# Designing a minibinder against a UPF0225 protein

The target is a UPF0225 family protein from Betaproteobacteria. Its binding site spans several strands and a helix, with an aromatic-rich surface bordered by loops.

Target sequence: MSPVDCPCGGGTFARCCGRFLDGGEQPATPEQLMRSRYSAYVLGRAGWLTETWHASTRPASLDLDEGTRWLGLTVKGAGLTSPEWGWVEFIARWRAAGPGQGAGRAHRLHERSRFVKDGGRWFYVDGDLFENG

The starting binder, a helical protein of 85 residues: MSKEELKKQLEALKKIVDFLVKNESEFSEESKEILSDLYRELIYLQKKVNGINSMDKMMQVRAKINKIRRKLEKLLAKIKKKIKQ

Here is the predicted structure of the unmutated complex.
């Protein structure tokens, strides 16, 4: 399912994360990758999440929770610490609902994620949560 | 907090596992193996909750908890059906 507006808030899907998720392009920056990974969570694109998770930290298997309703993404900043390492600081919000349950509480997290360029491609490595979530 | 909420969910699932283990004589060998695998995964997740430091790890743990819950609920339904008979 391809939305009209990009879930990450960066414009139309086709001109934003759709370039990566559907269009075969590779993200050129840590921010583009992080936004595409957020959109992948919204759209249920587990393959993209697995492919862009660096092998050093990638889980053996990846499951997605179909009950998550994403509420939005705010990118606070992004940058490079070297030609091969970068970061993105963001806030993501969602609601959780299990089968047969009403809407859950809204949840929020605030993270600075780390990314590495390996073999010419950017990969998610890990992150640090801010104390306030 | 998100971590505390996950801990509460894992504790609730562990209580379900304890009940099912007490009644495991009512299960096929296949179901007993499923229960054993779910118990091990549950204990593993309990050890990992305090180390969650990212959205990706949070979502991964949440997804695994929900998957375990669904499988335990299926086993629980089997036992409740037999007990009613």
């Amino acid at each position: 399912m391809s939305p009209v507006d990009c879930p990450c808030g960066g414009g139309t899907f086709a001109r934003c994360c759709g370039r990566f998720l559907d269009g075969g392009e590779q993200p050129a920056t840590p921010e583009q990758l992080m936004r595409s990974r957020y959109s992948a969570y919204v759209l249920g694109r587990a393959g993209w999440l697995t492919e862009t998770w660096h092998a050093s930290t990638r889980p053996a298997s990846l499951d997605l929770d179909e009950g998550t309703r994403w509420l939005g993404l705010t990118v606070k900043g992004a940058g490079l610490t070297s030609p091969e390492w970068g970061w993105v600081e963001f806030i993501a919000r969602w609601r959780a609902a299990g089968p047969g349950q009403g809407a859950g509480r809204a949840h929020r997290l605030h993270e600075r994620s780390r990314f590495v360029k390996d073999g010419g491609r950017w990969f998610y490595v890990d992150g640090d949560l801010f104390e306030n979530g | 907090m998100s971590k505390e909420e996950l801990k509460k969910q894992l504790e609730a699932l562990k209580k379900i596992v304890d009940f099912l283990v007490k009644n495991e004589s009512e299960f096929s060998e296949e179901s007993k193996e499923i229960l054993s695998d779910l118990y091990r995964e549950l204990i593993y997740l309990q050890k990992k909750v305090n180390g969650i430091n990212s959205m990706d790890k949070m979502m991964q743990v949440r997804a695994k908890i929900n998957k375990i819950r669904r499988k335990l609920e299926k086993l629980l339904a089997k036992i409740k059906k037999k007990i009613k008979q």

Every structure and outcome here is computed, and none has been measured in the lab. Each trial modifies the best design so far, called the reference. Substitutions always refer to the binder.

## Trial 1: Met55Gln/Asp56Ser/Met59Gln/Gln60Glu

Both methionines sit in the binder's third helix, against target Tyr41 and Trp70. Binder Asp56 forms a salt bridge with target Arg37, and binder Gln60 rests on target Pro59 and Leu62.

The result is a large predicted loss, and the binder can no longer be placed reliably. Putting polar groups against aromatic rings while removing a salt bridge is probably costly, though the effects cannot be separated.

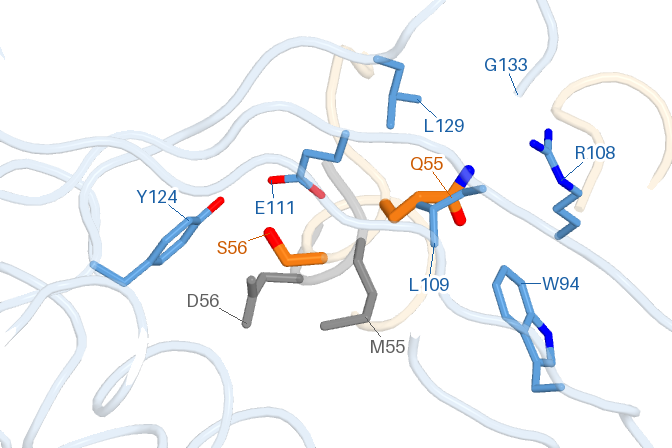
Met55Gln and Asp56Ser overlaid on the reference complex, with old side chains gray, new ones orange and target residues, including Trp94, Leu109 and Tyr124, blue. Only one of the repeated predictions is pictured each time, with dashes for its possible hydrogen bonds; the text counts only contacts that most of the models share.

## Trial 2: Lys8Glu

Lys8, in the binder's first helix, has no lasting contact with the target. The variant scores level with the reference and is not kept. Glutamate finds no partner either, which may be why reversing the charge matters so little.

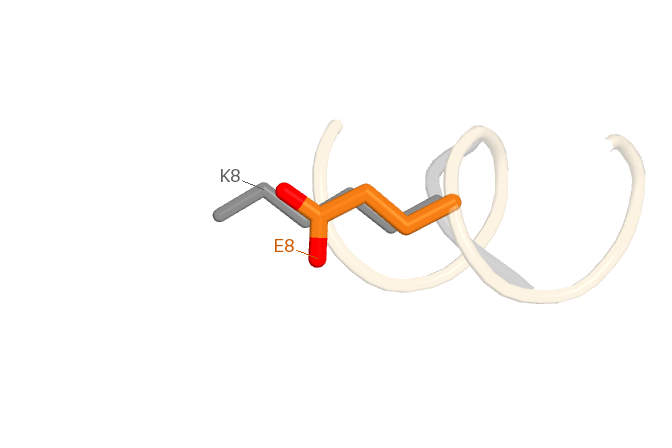
Lys8Glu, with no target residue near enough to draw.

## Trial 3: Ser54Arg/Met55Leu/Arg62Tyr/Asn66Ser

Binder Ser54 hydrogen-bonds to target Tyr124, next to where binder Met55 meets the aromatic patch. Binder Arg62 and Asn66 both engage target Asp65, through a salt bridge and a hydrogen bond respectively.

This variant scores far below the reference, with no dependable binding arrangement. Crowding at position 54 or losing the partners of target Asp65 could contribute.

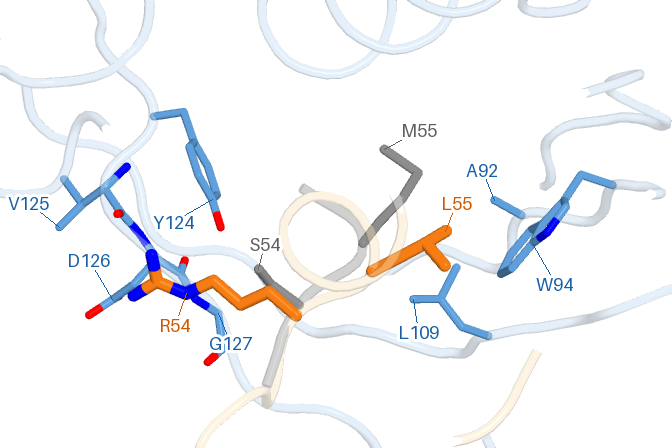
Met55Leu and Ser54Arg overlaid on the reference complex, near target Trp94, Leu109 and Tyr124.

## Trial 4: Ser2Asp/Met55Glu/Asp56Arg/Met59Trp

Binder Ser2 has no regular partner. The methionines cover the target's aromatic patch, and binder Asp56 pairs with target Arg37.

The predicted loss is large, and the binder's position becomes uncertain. Plausible causes include burying a charge at position 55 and pointing an arginine toward target Arg37.

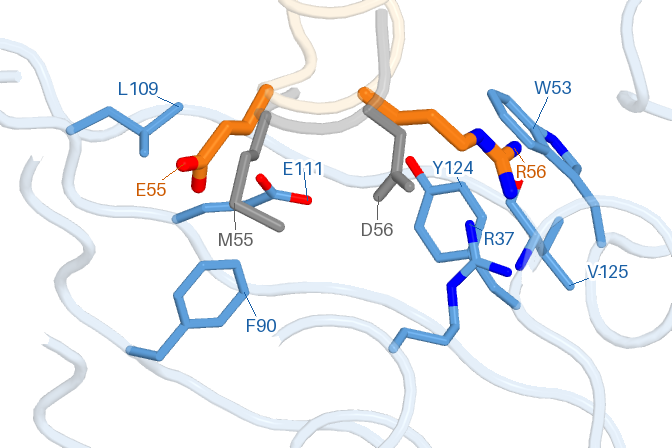
Met55Glu and Asp56Arg overlaid on the reference complex, near target Arg37, Phe90 and Glu111.

## Trial 5: Ser54Asn/Asp56Ser

Binder Ser54 bonds to target Tyr124, while binder Asp56 links target Arg37 and Tyr41. Changing both gives a predicted loss.

The new Asn54 touches target Glu111 and Gly127 but misses the tyrosine bond. Binder Ser56 still bonds to target Tyr41 but cannot form a salt bridge, and binder Asn53 loses its bond to the target backbone. This thinner polar network likely explains the drop.

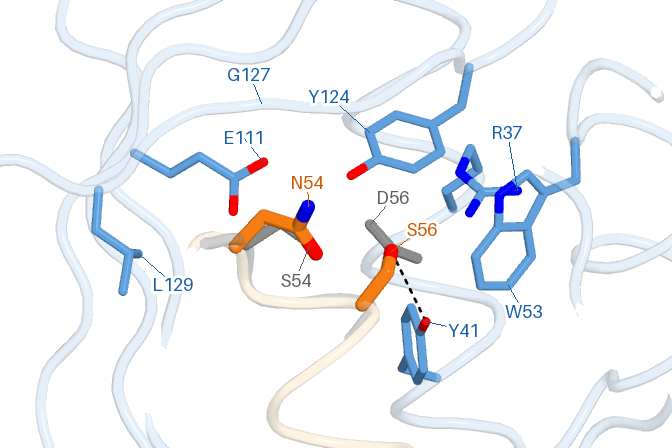
Asp56Ser and Ser54Asn with target Arg37, Tyr41, Tyr124 and Gly127.

## Trial 6: Asn53Lys/Ser54Trp

These binder loop residues hydrogen-bond to the target's Gly127 backbone and Tyr124, respectively. The variant scores far below the reference, and its docking is too uncertain to read contacts from. Perhaps this close-fitting loop cannot hold both larger side chains.

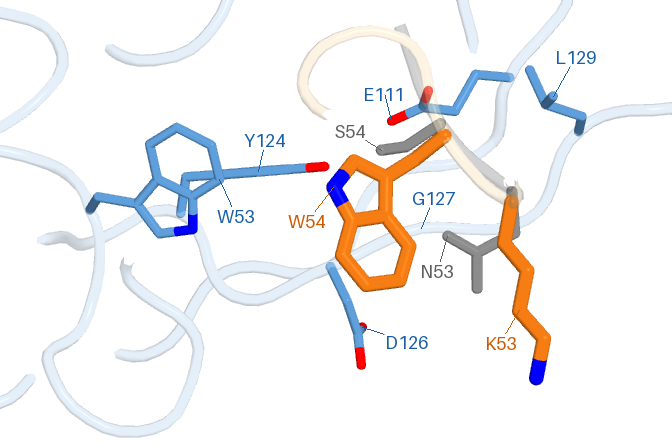
Ser54Trp and Asn53Lys with target Tyr124, Asp126 and Gly127.

## Trial 7: Asp56Glu/Arg62Lys/Lys64Arg/Lys67Arg

Each swap preserves charge at a salt bridge: binder Asp56 with target Arg37, binder Arg62 with target Asp65, and both lysines with target Asp63.

Together they give a predicted loss. Most bridges survive, but binder Arg64 only grazes target Asp63, and binder Lys62 lacks the arginine's contact with target Trp94. Side-chain shape seems to matter as well as charge.

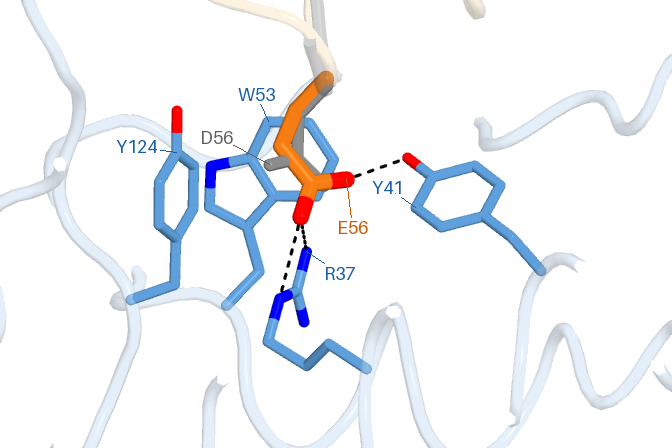
Asp56Glu with target Arg37, Tyr41, Trp53 and Tyr124.

## Trial 8: Met55Gln/Asp56Ser/Asn66Phe/Glu73Lys

Binder Met55, Asp56 and Asn66 engage the target's aromatic patch, Arg37 and Asp65, respectively. Binder Glu73 has no consistent contact.

A large predicted loss follows, with no trustworthy placement. Met55Gln/Asp56Ser also appears in trial 1, which casts suspicion on that pair without isolating it.

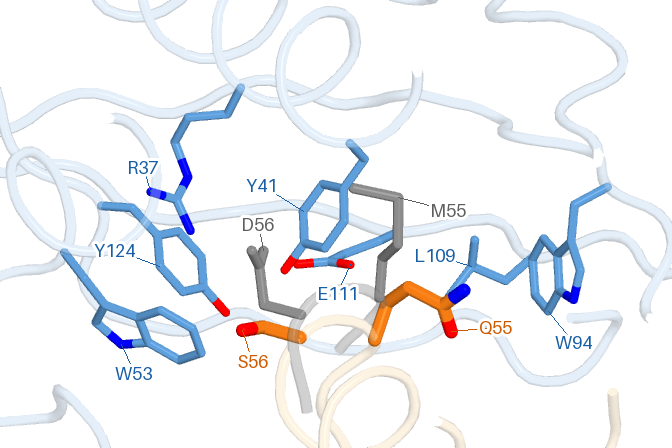
Met55Gln and Asp56Ser overlaid on the reference complex, near target Arg37, Tyr41 and Leu109.

## Trial 9: Met59Val

Binder Met59 lies against target Tyr41, Trp70 and Trp94. With valine, the design scores below the reference. The first two rings stay in contact, but the shorter, branched side chain apparently cannot reach target Trp94.

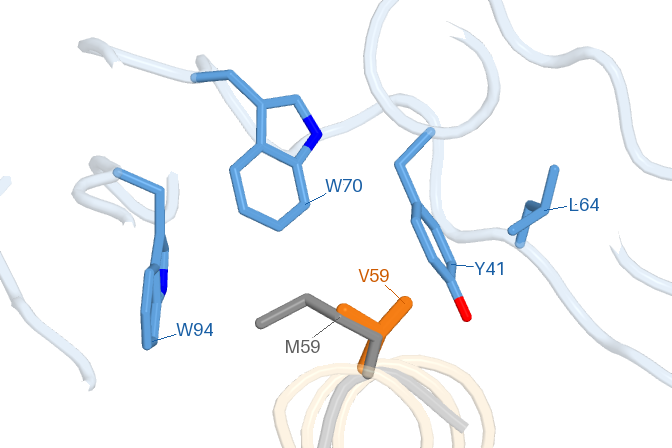
Met59Val with target Tyr41, Leu64, Trp70 and Trp94.

## Trial 10: Met55Ile

Binder Met55 nestles among target Tyr41, Trp70, Phe90 and Leu109. Isoleucine brings a predicted loss. It keeps the backbone hydrogen bond to target Glu111 and most of the packing, but misses target Tyr41. This suggests that the pocket needs reach as well as hydrophobicity.

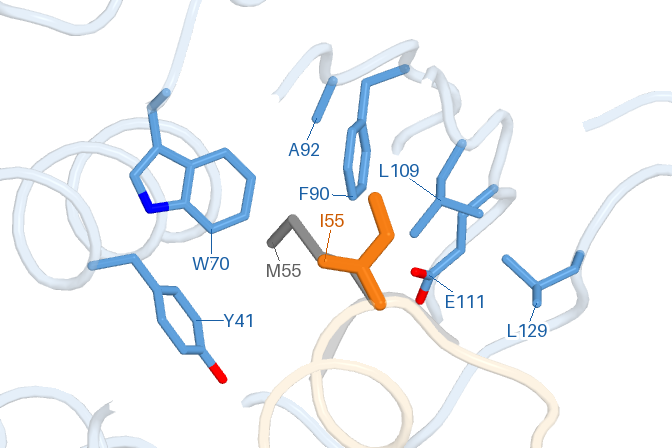
Met55Ile with target Tyr41, Trp70, Phe90 and Leu109.

## Trial 11: Gln9Asp

Gln9, in the binder's first helix, makes no persistent target contact. The substitution yields a predicted gain and becomes part of the reference.

Binder Asp9 meets target Gly100 and Gln101 and hydrogen-bonds to the latter's backbone. Binder Glu5, Lys8 and Arg69 also gain contacts with that loop. Carboxylates readily accept bonds from backbone amides, so aspartate may hold the loop against the binder.

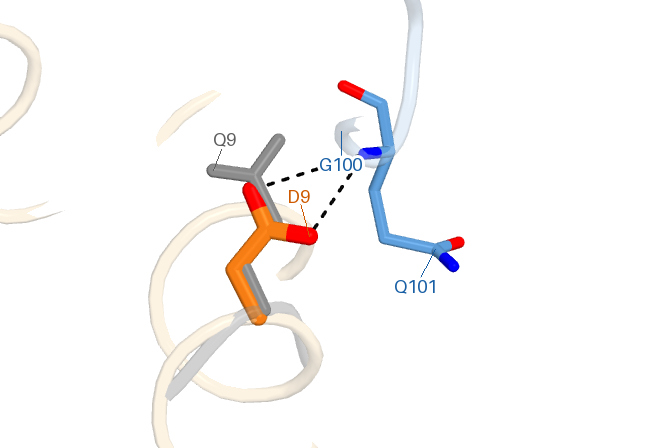
Gln9Asp with target Gly100 and Gln101.

## Trial 12: Asp56Ser

Binder Asp56 pairs with target Arg37 but also lies near the like-charged target Glu111. The variant scores below the reference.

Serine hydrogen-bonds to target Arg37 and Tyr41, but the salt bridge is gone, and binder Asp9 loses its loop contacts. The charge pair seems worth more than any relief from repulsion.

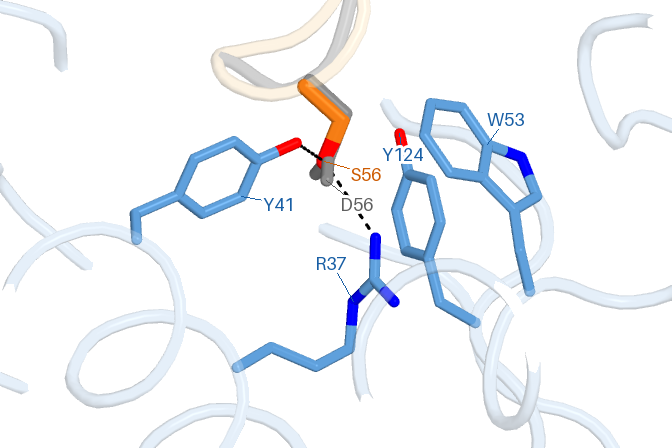
Asp56Ser with target Arg37, Tyr41, Trp53 and Tyr124.

## Trial 13: Asp9Ser/Gln60Met/Ala63Thr/Asn66Thr

Binder Asp9 holds the target's Gln101 loop, while binder Gln60, Ala63 and Asn66 line the acidic loop containing target Asp63 and Asp65.

Here the predicted loss is large. Binder Ser9 disengages, Met60 touches target Pro59 without a backbone bond, and binder Thr66 only brushes target Asp65. Binder Thr63 gains a bond to that aspartate's backbone, apparently too little to compensate.

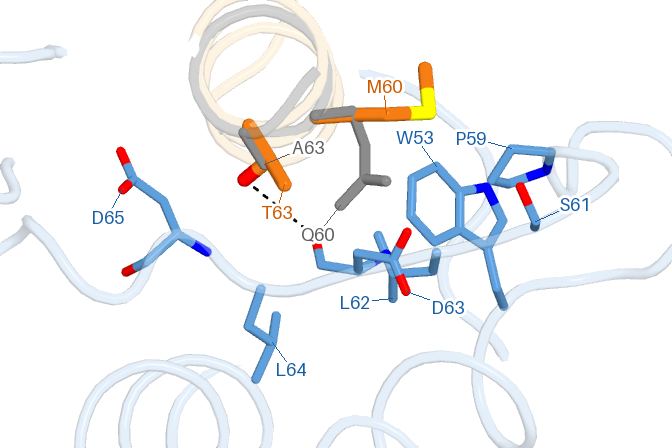
Ala63Thr and Gln60Met with target Pro59, Leu62, Asp63 and Asp65.

## Trial 14: Ser54Asn

Binder Ser54, the partner of target Tyr124, now changes alone. The outcome is a predicted loss. Asparagine keeps the hydrogen bond and also touches target Glu111 and Gly127, so the contacts do not explain the drop.

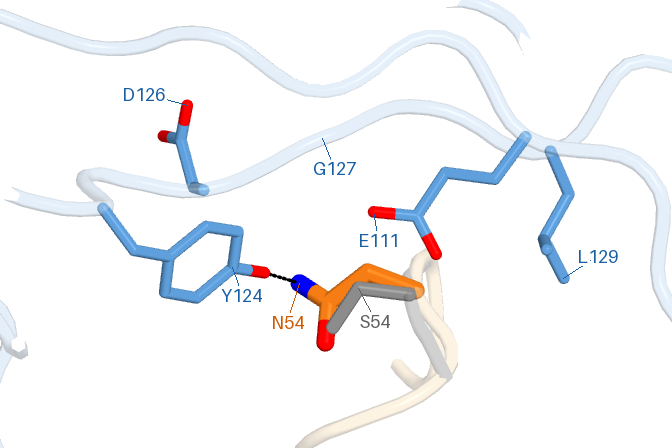
Ser54Asn with target Glu111, Tyr124 and Gly127.

## Trial 15: Ser54Asn/Gln60Asn

Binder Ser54 bonds to target Tyr124. Binder Gln60 touches target Trp53 and Leu62 and bonds to the target's Asp63 backbone. This pair scores above the reference, and both substitutions carry forward.

Binder Asn54 retains the tyrosine bond, while Asn60 bonds to the backbones of target Ser61 and Asp63. Binder Lys64 also picks up target Ser61. Comparison with trial 14 credits Gln60Asn, whose shorter amide probably fits this loop better.

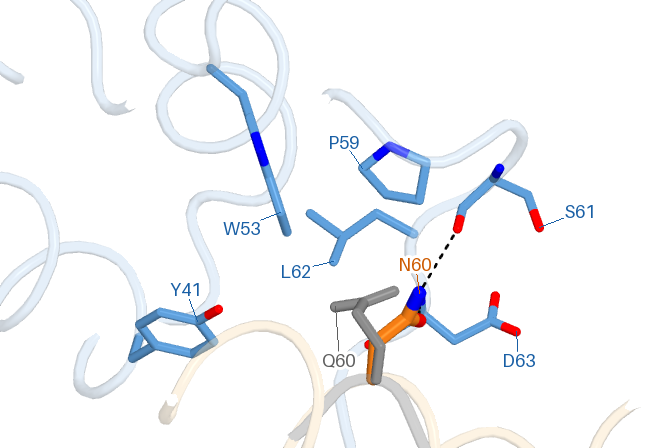
Gln60Asn with target Ser61, Leu62 and Asp63.

## Trial 16: Asp9Gln/Asp56Glu

These binder aspartates engage the target's Gln101 loop and Arg37, respectively. The prediction is essentially unchanged, so the reference stays.

Binder Gln9 lets go of the loop, Glu56 preserves the salt bridge, and binder Arg70 gains one with target Asp65. Gains and losses may cancel, and glutamate looks tolerable at position 56.

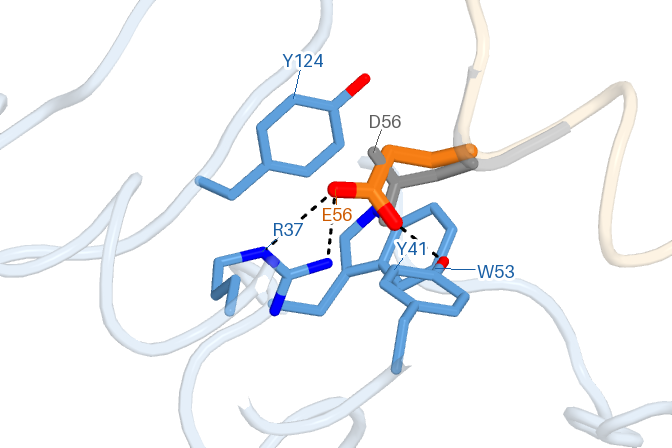
Asp56Glu with target Arg37, Tyr41, Trp53 and Tyr124.

## Trial 17: Asn53His/Met55Phe/Lys57Leu/Arg62Phe

Binder Asn53 bonds to the target backbone at Gly127 and Leu129. Binder Met55 occupies the aromatic pocket, Lys57 has no stable partner, and Arg62 contacts target Asp65, Thr68 and Trp94.

The combination delivers a predicted gain and becomes the reference. Binder Phe55 keeps the methionine's contacts and adds target Ala92 and Trp94. Binder His53 and Asn54 bond to target Asp126, binder Leu57 meets target Trp53, and binder Phe62 lies on target Asp65 and Ala96. Binder Arg70 takes over the salt bridge to target Asp65. Fuller hydrophobic packing is a likely reason, although no single substitution can be credited.

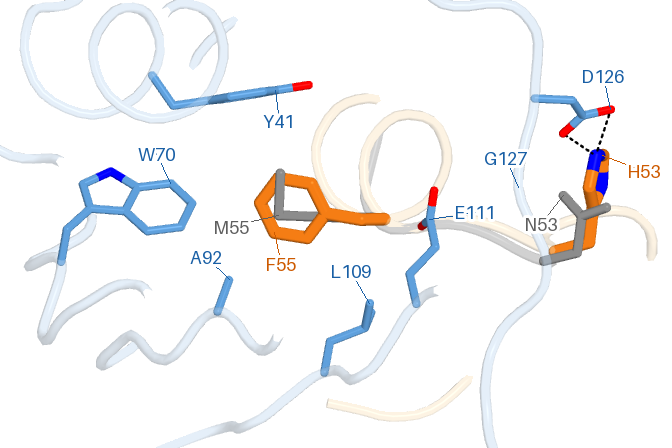
Met55Phe and Asn53His with target Tyr41, Trp70, Ala92 and Asp126.

## Trial 18: Asp9Gln/Met58Ser

Binder Asp9 holds the target's Gln101 loop, and binder Met58 covers target Leu109. The variant scores far below the reference.

The first helix loses its contacts with target Gln101, and binder Ser58 hardly reaches the leucine. Since Asp9Gln is tolerated in trial 16, Met58Ser is the likelier cause, but the backgrounds differ.

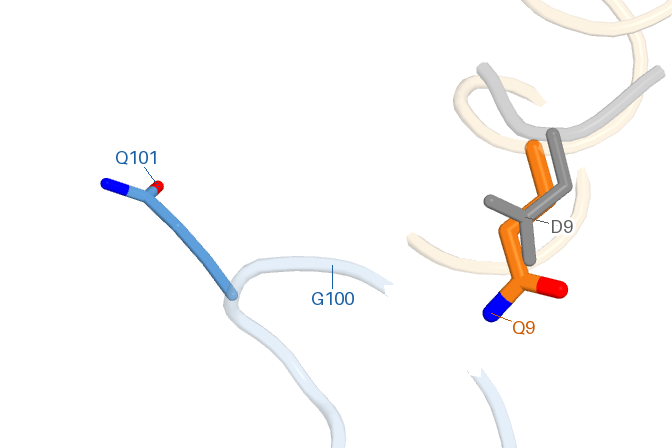
Asp9Gln with target Gly100 and Gln101.

## Trial 19: Lys64Asp

Binder Lys64 forms a salt bridge with target Asp63 and a hydrogen bond with target Ser61. Reversing its charge causes a large predicted loss.

Both interactions disappear, and the new carboxylate sits beside target Asp63. Repulsion probably shifts the binder, since contacts made by its Met1, Glu5 and Asp9 also change.

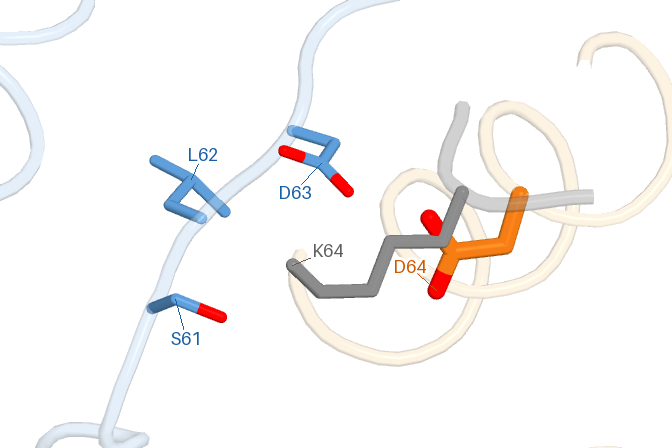
Lys64Asp with target Ser61, Leu62 and Asp63.

## The final design and what the target favors

The best design comes from trial 17 and carries Gln9Asp/Asn53His/Ser54Asn/Met55Phe/Lys57Leu/Gln60Asn/Arg62Phe. It scores far above the start, with a confidently predicted interface.

Final sequence: MSKEELKKDLEALKKIVDFLVKNESEFSEESKEILSDLYRELIYLQKKVNGIHNFDLMMNVFAKINKIRRKLEKLLAKIKKKIKQ

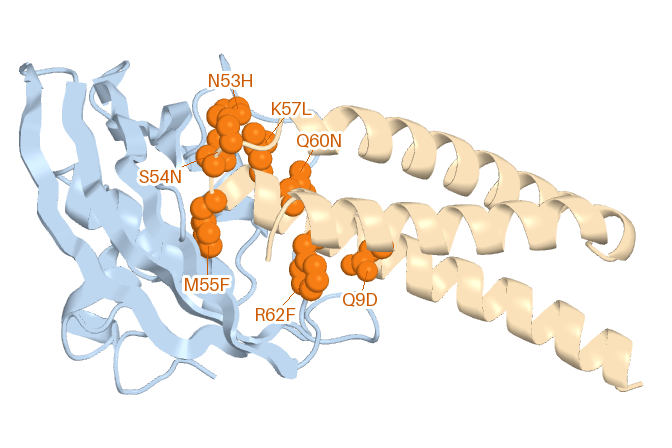
The final complex, with the target pale blue, the binder pale orange and side chains that differ from the start as orange spheres.

The predictions favor an interface built on the binder's third helix. Positions 55 and 59 suit hydrophobic side chains large enough to span target Tyr41, Trp70 and Trp94, here phenylalanine and methionine. Binder Leu57, Met58 and Phe62 extend that surface, though none is tested alone.

Around this core, the predictions favor an acid at position 56 for target Arg37, asparagine at 60 for the acidic loop's backbone, and lysine at 64 for target Asp63. Aspartate at binder position 9 adds a foothold on the target's Gln101 loop.

The clearest things to avoid are short, branched side chains at binder positions 55 and 59, loss of the charge at 56, and an acid at 64. Polar replacements in the hydrophobic core and very bulky residues at 54 also fare poorly in the predictions, although that evidence comes only from combined substitutions.